# Fitting a nanobody to a VapC toxin

A binder at this site has to cover hydrophobic side chains, accommodate the charged residues beside them, and replace the water that exposed backbone groups would otherwise bond to. The surface is a patchwork of helices, loops and strand on a bacterial VapC family toxin from a type II toxin-antitoxin system. Every structure and every effect on binding described here is computed, not measured.

Target sequence: MCEAKAQLSALIELLLWWLDDNPALSRAARELIAQPENTIFVSAATMWEIWLKASLGKLRLPAGFEPQLAAAGFESLPVSAAHARHIERLPWLHRDPFDRMLIAQAAVSGLTLLSANSALGAYGRMVHAV

Starting nanobody: QVQLQESGGGLVQAGGSLRLSCTVSGRIPSFSAMGWFRQAAGKGREFVAAMRWGSGYTYHTDSVKGRFTISKDSAKNTMYLQMNSLKPEDTAVYYCAHGKSFYKPGLEERYENWGQGTQVTVSS

Predicted structure:
């Protein structure tokens, strides 16, 4: 049995920084993603936020975004009713609905949410600031 | 498809240094992984170090950290492995490899193109 630590690919910025090879992605985050024992999940909520922002002209994706994402082979994390149900249990520490869904998913699925926003650590141990 | 060729292997005394080269034919996408693996006689192939080609970001296995350095020369389409403070335990065939993405670069199955290998022998 392979013991894999499952980690949720967090906010839209970390995913885009990794795909773009962006120096804003911290060394700590790069090392966590590189660890063979870790599995990175990309939430359907993250993909929804990306395409929503792109459709509004608020996000320009780099050339090769979709082929690069496919080549990485990250696990998909669909949004379930259990994830949605859990949102009601989250304290109101901030209001971004995509972030709240990702935090709920991390809590319900036993995953760790990687975030460049250290303020989200206030939600609990399911959030890891990088 | 990229084609890979290692060079620079040979016999060296313990404590010595050696630099391996991996010359690549074809374009290496910036998001690709370029890796070094090694295989000692009678053992499985193990990860040594890898580089994300565009940025040059590197990842090393713990046992070689501080002794081995991976680098590149983009103009020559060549990756290097500088091996210092060599030990008899470093004796192996060294392979370079190319993978489509720098996700989990220590896993052998992430790499689809491999060189033929170059022998490194470290004598005591």

Numbering is sequential along each chain and follows no antibody scheme. Each mutant is built from and compared with the template, the best design so far.

## The binding loops around target Asp21 and Gln68

The first mutant combines p.Phe31Glu, p.Ser55Tyr and p.Phe102Val. In the nanobody, Phe31 of CDR1 rests against target Gln68, Ser55 of CDR2 hydrogen-bonds to target Asp21 through both backbone and side chain, and Phe102 of CDR3 grazes target Trp18. The mutant ranks far worse. It has no reliable modelled position on the toxin, and the three effects cannot be separated.

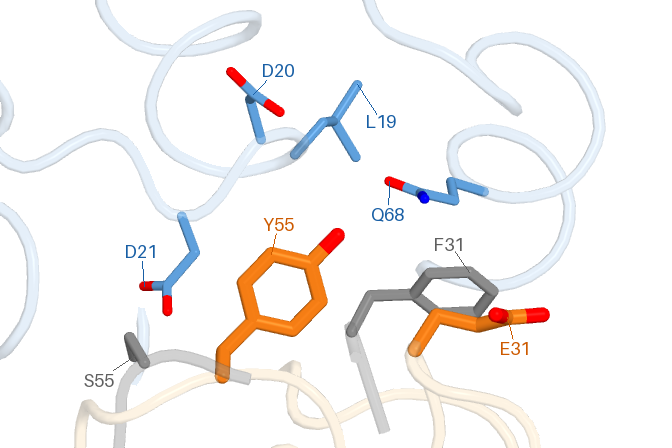
Substitutions p.Ser55Tyr and p.Phe31Glu, with old side chains gray, new ones orange, and target Leu19, Asp20, Asp21 and Gln68 blue. Here and below, any dashes link polar atoms that lie close in one sampled model; the text goes by what most predictions agree on, which may be fewer bonds.

With p.Ser55Arg, a positive charge replaces the hydroxyl that bonds to target Asp21. Predicted affinity is much lower, and the complex becomes uncertain. Arginine complements aspartate in charge, but it probably cannot fit where the loop's backbone approaches so closely.

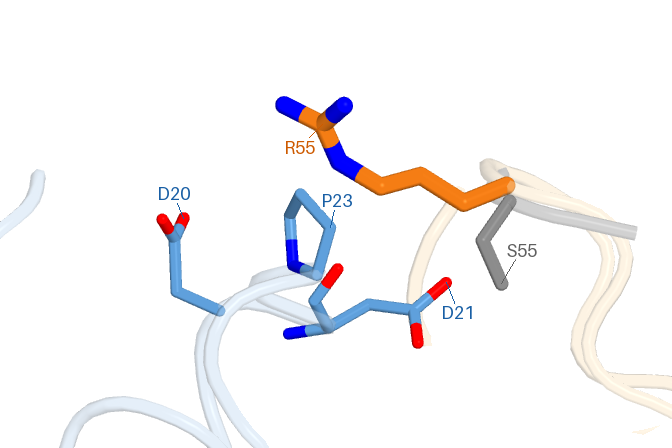
Substitution p.Ser55Arg beside target Asp20, Asp21 and Pro23.

## CDR3 and the target strand

The substitution p.Lys104Glu reverses the charge of a residue that lies against target Pro36 and hydrogen-bonds to target Thr39 and the Asn38 backbone. The modelled interaction gets far weaker, leaving no dependable structure to inspect. A likely reason is that lysine can donate hydrogen bonds to backbone carbonyls, whereas a carboxylate cannot.

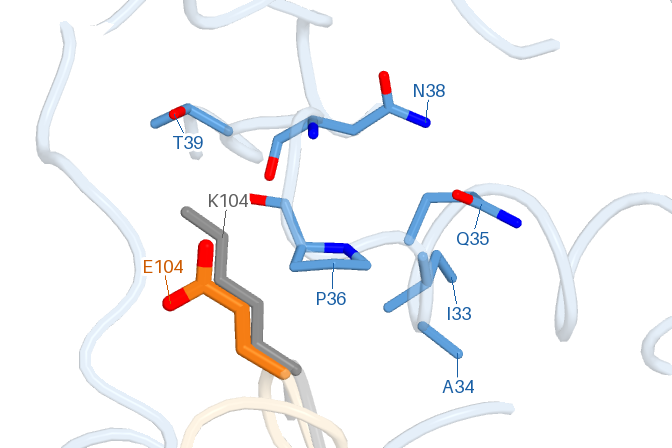
Substitution p.Lys104Glu, laid onto the template's pose, near target Pro36, Asn38 and Thr39.

Next door, p.Tyr103Leu changes a residue nestled among target Trp18, Ile33, Ile40, Ala72, Gly73 and Phe74 and hydrogen-bonded to the Ile40 backbone. Predicted binding is sharply reduced, and the nanobody cannot be placed with confidence. Leucine is hydrophobic, but it lacks the reach and polar tip that this pocket appears to need.

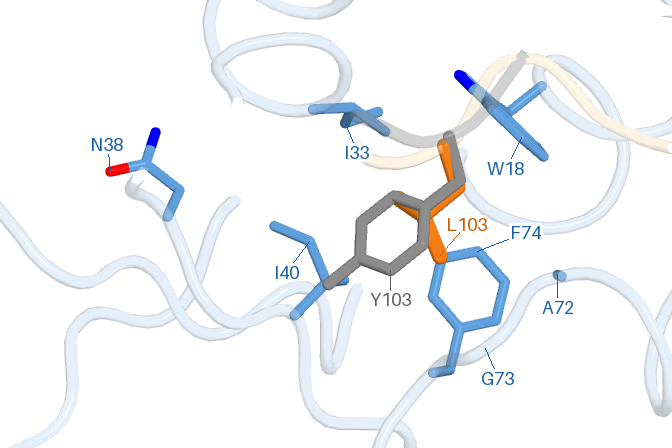
Substitution p.Tyr103Leu among target Trp18, Ile33, Ile40 and Phe74.

## The CDR2 and CDR1 flanks

Here p.Ser55Tyr appears alone, again replacing the serine bonded to target Asp21. This mutant ranks far below the template and yields no trustworthy complex. Tyrosine keeps a hydroxyl but holds it much farther from the backbone, so, as with arginine, size is the probable obstacle.

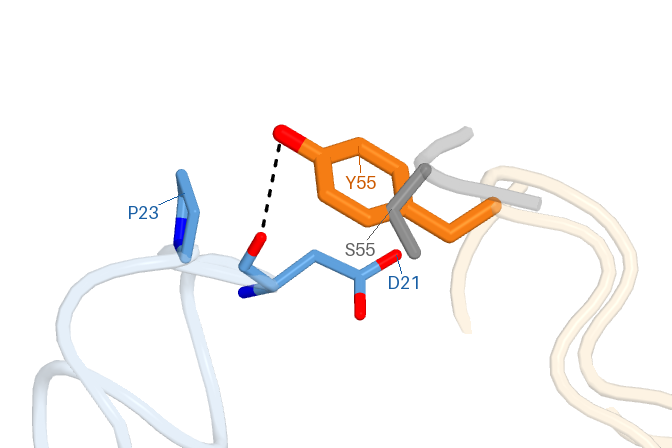
Substitution p.Ser55Tyr beside target Asp21 and Pro23.

In CDR1, p.Phe31Ile trades the ring resting on target Gln68 for a branched aliphatic side chain. Predicted binding is improved, and this mutant becomes the template. Ile31 keeps the Gln68 contact and also reaches target Trp18. Elsewhere, binder Ser101 gains packing and a hydrogen bond with target Ala72, binder Arg52 no longer sits near the like charge of target Arg30, and binder Arg110 loses its bond to target Ala71. Isoleucine may let the loops settle more snugly.

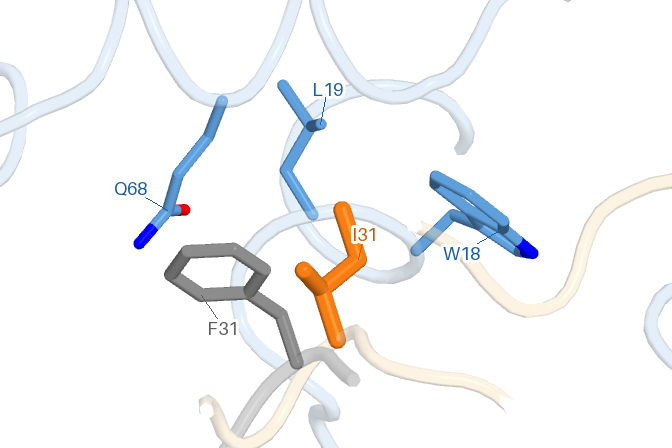
Substitution p.Phe31Ile with target Trp18, Leu19 and Gln68.

## CDR3 along target Trp18 and Ala34

The next mutant carries p.Lys100Pro, p.Phe102Pro and p.Pro105Ala. Binder Lys100 and Phe102 only brush target Ala71 and Trp18, respectively, while binder Pro105 sits against target Ala34. Predicted affinity is much higher, and all three substitutions pass into the template.

Pro100 now packs against Ala71 and Pro102 against Trp18, and Ala105 makes a backbone-to-backbone hydrogen bond with Ala34. Binder Lys104 gains bonds to the backbone of target Ile33 and Pro36 while giving up Thr39, and binder Leu107 loses touch with Pro36. Proline restricts backbone motion but has no amide hydrogen, so the new arrangement plausibly stiffens one stretch of loop and frees a donor in another. This mutant alone cannot apportion the credit.

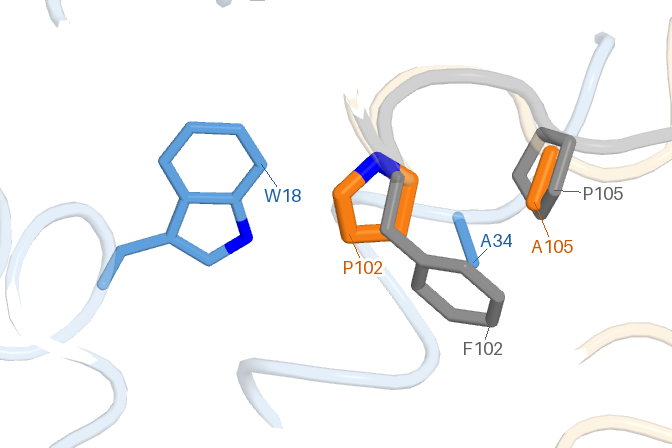
Substitutions p.Phe102Pro and p.Pro105Ala with target Trp18 and Ala34.

Another combination joins p.Ser55Asn, p.Pro100Leu and p.Tyr103Arg. These alter the serine bonded to target Asp21, the proline on target Ala71 and the tyrosine in the pocket by target Ile40. The mutant ranks far worse, with no credible binding geometry. Burying arginine's charge among hydrophobic residues is a reasonable suspect, though either of the other substitutions could contribute.

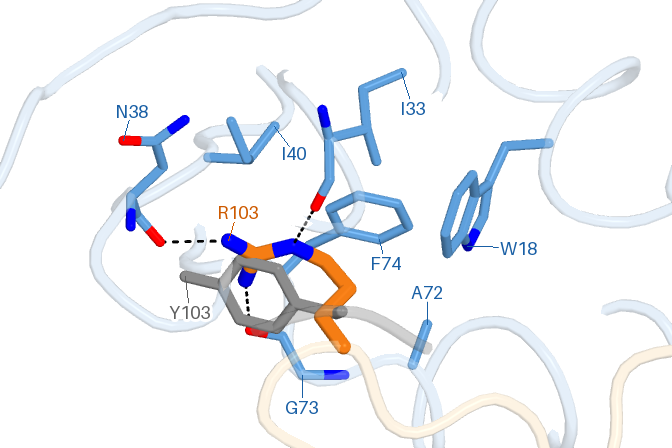
Substitution p.Tyr103Arg among target Trp18, Ile33, Ile40 and Phe74.

The substitution p.Gly106Leu adds a side chain where glycine makes only glancing contact with target Ala34 and Pro36. The modelled interaction gets stronger, so Leu106 is carried forward. It packs against both residues and forms a main-chain hydrogen bond with Ala34, while binder Leu107 regains Pro36. Covering this small nonpolar patch probably also shelters the backbone bonds from water.

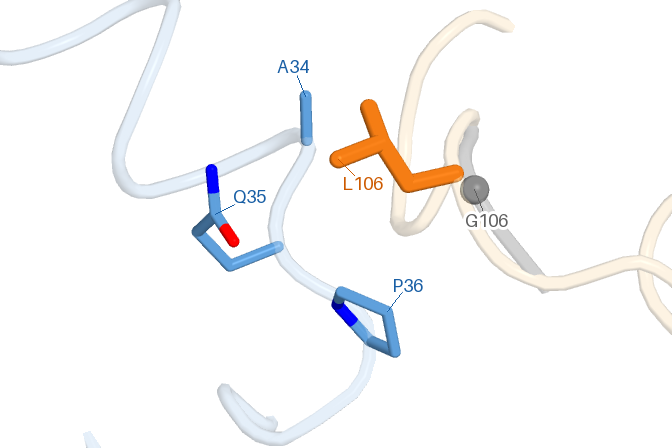
Substitution p.Gly106Leu beside target Ala34, Gln35 and Pro36.

## The hydrophobic pocket and its rim

One mutant brings together p.Thr58Leu, p.Tyr59Phe and p.Tyr103Trp. In the template, Thr58 skims target Glu31, Tyr59 leans on target Glu31 and Ala34, and Tyr103 fills the pocket and bonds to target Ile40. Predicted binding is greatly reduced, and no convincing complex emerges. Tryptophan may be too broad and cannot reproduce the hydroxyl's geometry, but its effect is not isolated here.

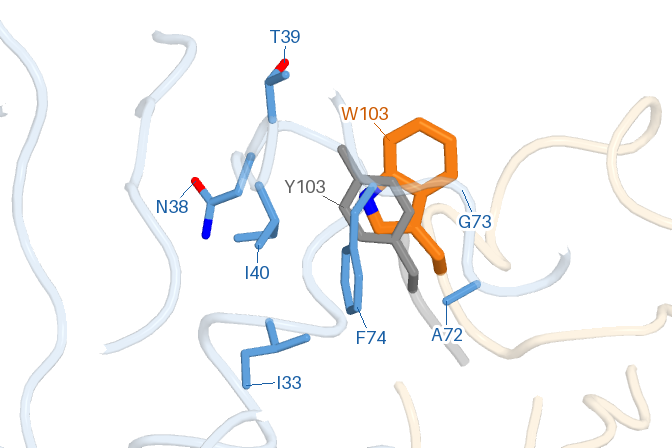
Substitution p.Tyr103Trp among target Ile33, Ile40, Gly73 and Phe74.

With p.Pro102Gly, the binder exchanges the ring lying on target Trp18 for a residue with no side chain. The result ranks far worse than the template. Gly102 makes only faint contact with target Trp18, Ile33 and Ala34, and binder Arg52 loses its bond to the backbone of target Leu19. Lost packing and a more flexible loop are both plausible costs.

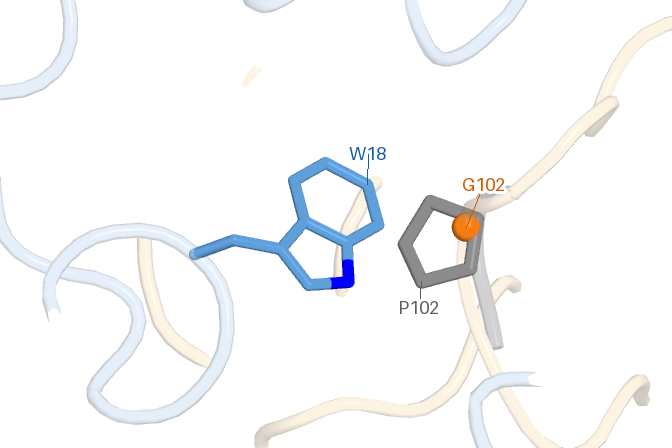
Substitution p.Pro102Gly beside target Trp18.

The substitution p.Tyr103Phe keeps the ring in the pocket and removes the hydroxyl bonded to the target's Ile40 backbone. Predicted affinity falls steeply, and the nanobody's placement is no longer reliable. Together with the leucine mutant, this suggests that hydrophobic filling is insufficient: a buried backbone group also needs a hydrogen-bond partner.

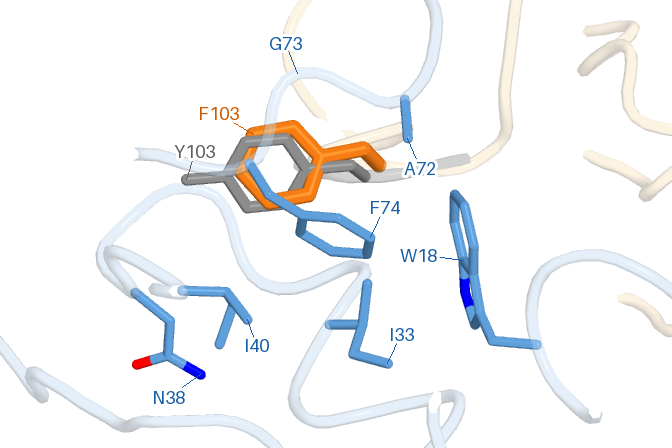
Substitution p.Tyr103Phe among target Trp18, Ile33, Ile40 and Phe74.

At the rim, p.Leu106Asn puts a similarly sized polar residue in place of the leucine covering target Ala34 and Pro36. The modelled interaction becomes much weaker. Asn106 still touches Pro36 but loses both the packing and the backbone bond with Ala34, and binder Ile31 loses target Trp18. The patch seems to prefer a nonpolar surface, which neither glycine nor asparagine supplies well.

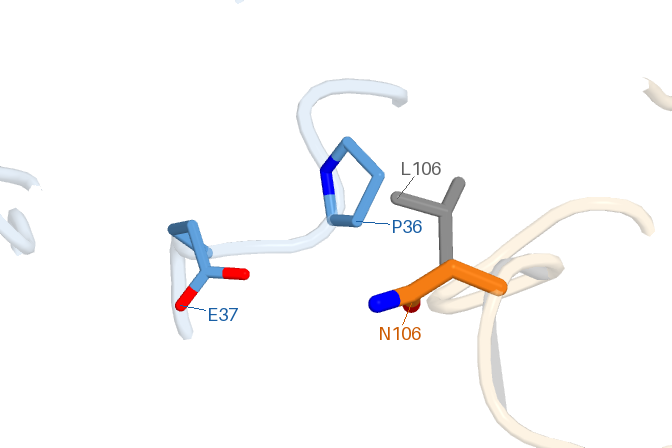
Substitution p.Leu106Asn, with the old binder laid onto the new pose, near target Pro36 and Glu37.

The substitution p.Pro102Phe restores the starting residue in place of the proline on target Trp18. This mutant ranks far worse. Phe102 lies against target Ala34 instead, and binder Tyr57 and Tyr59 lose contacts with target Glu31, suggesting a shifted interface. Since both a smaller and a larger residue fare badly, proline's shape and rigidity probably contributed to the earlier gain from the triple mutant.

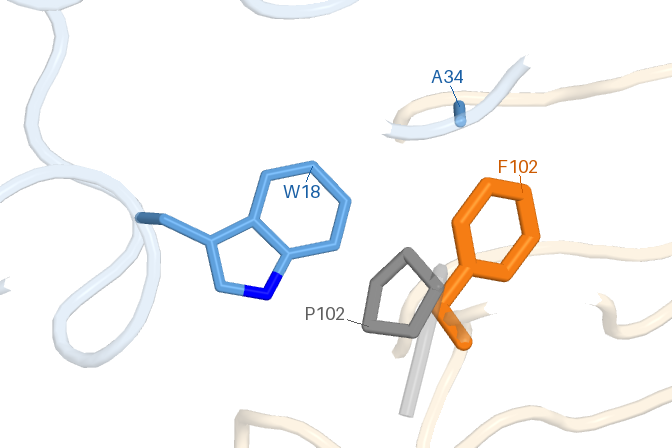
Substitution p.Pro102Phe with target Trp18 and Ala34.

## The edges at target Glu31 and Ala72

In CDR2, p.Tyr59Gln replaces the ring leaning on target Glu31 and Ala34 with a flexible amide. Predicted binding is strongly reduced. Gln59 scarcely reaches Ala34, binder Tyr57 loses its hydrogen bond to Glu31, and binder Ile31 and Ser101 lose target Trp18. The ring may act as a brace that positions other contacts.

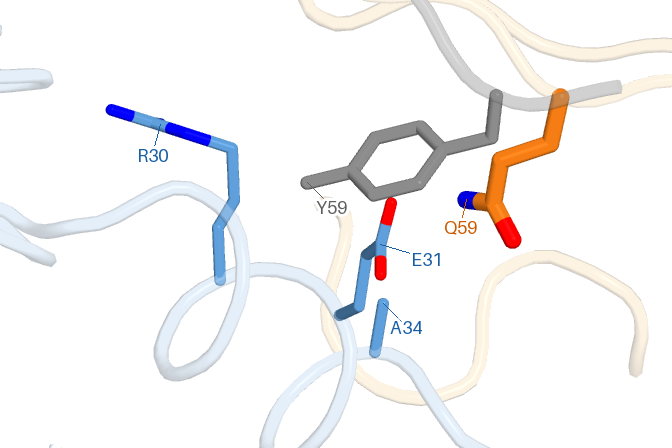
Substitution p.Tyr59Gln beside target Arg30, Glu31 and Ala34.

A further mutant combines p.Ser55Tyr, p.Ser101Ile and p.Arg110Leu. Binder Ser55 bonds to target Asp21, binder Ser101 touches target Trp18 and Ala72, and both Ser101 and Arg110 hydrogen-bond to the Ala72 backbone. Predicted affinity is far lower, and the model gives no secure arrangement. Because p.Ser55Tyr was very costly alone in an earlier template, it could explain the result without the other two.

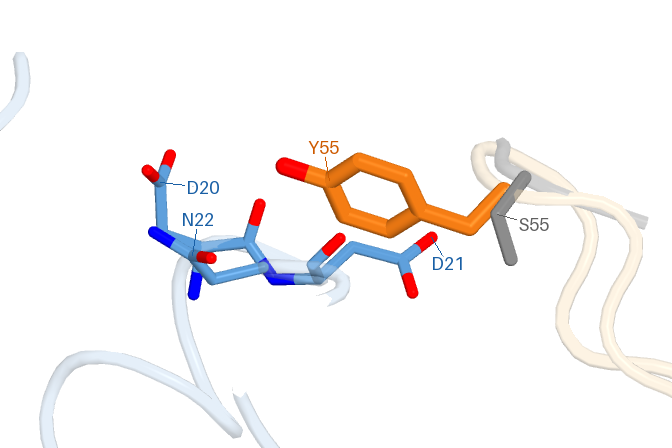
Substitution p.Ser55Tyr, laid onto the template's pose, near target Asp20, Asp21 and Asn22.

## The whole interface

The best design carries p.Phe31Ile, p.Lys100Pro, p.Phe102Pro, p.Pro105Ala and p.Gly106Leu. It ranks far better than the starting nanobody, and its interface is predicted with confidence.

Its sequence: QVQLQESGGGLVQAGGSLRLSCTVSGRIPSISAMGWFRQAAGKGREFVAAMRWGSGYTYHTDSVKGRFTISKDSAKNTMYLQMNSLKPEDTAVYYCAHGPSPYKALLEERYENWGQGTQVTVSS

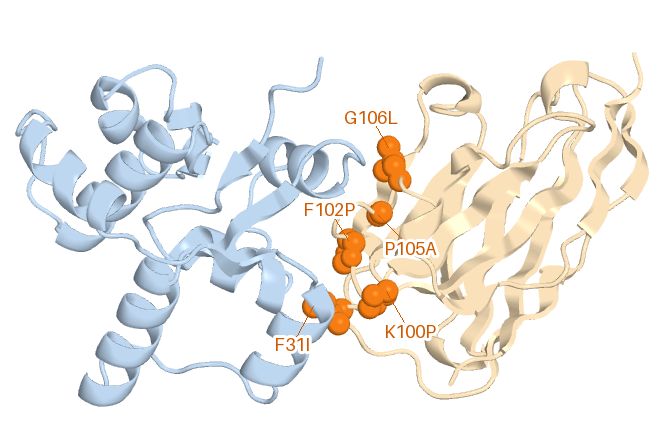
The whole final complex, with the target pale blue, the binder pale orange and side chains that differ from the start as orange spheres.

The predictions favor a binder anchored by Tyr103, whose ring fills the hydrophobic pocket while its hydroxyl bonds to the backbone of target Ile40. Binder residues 104 to 106 bond to the target backbone between Ile33 and Asn38, with lysine at 104, an available amide hydrogen at 105 and nonpolar leucine at 106. Compact hydrophobic residues, Ile31 and Pro102, suit target Trp18. In CDR2, the preference is for small Ser55 beside target Asp21, which also forms a salt bridge with binder Arg52, and for aromatic Tyr59 against the helix.

The same predictions disfavor bulk at binder position 55, glutamine at 59, glycine or phenylalanine at 102, an acid at 104, a polar amide at 106 and the loss of Tyr103's hydroxyl.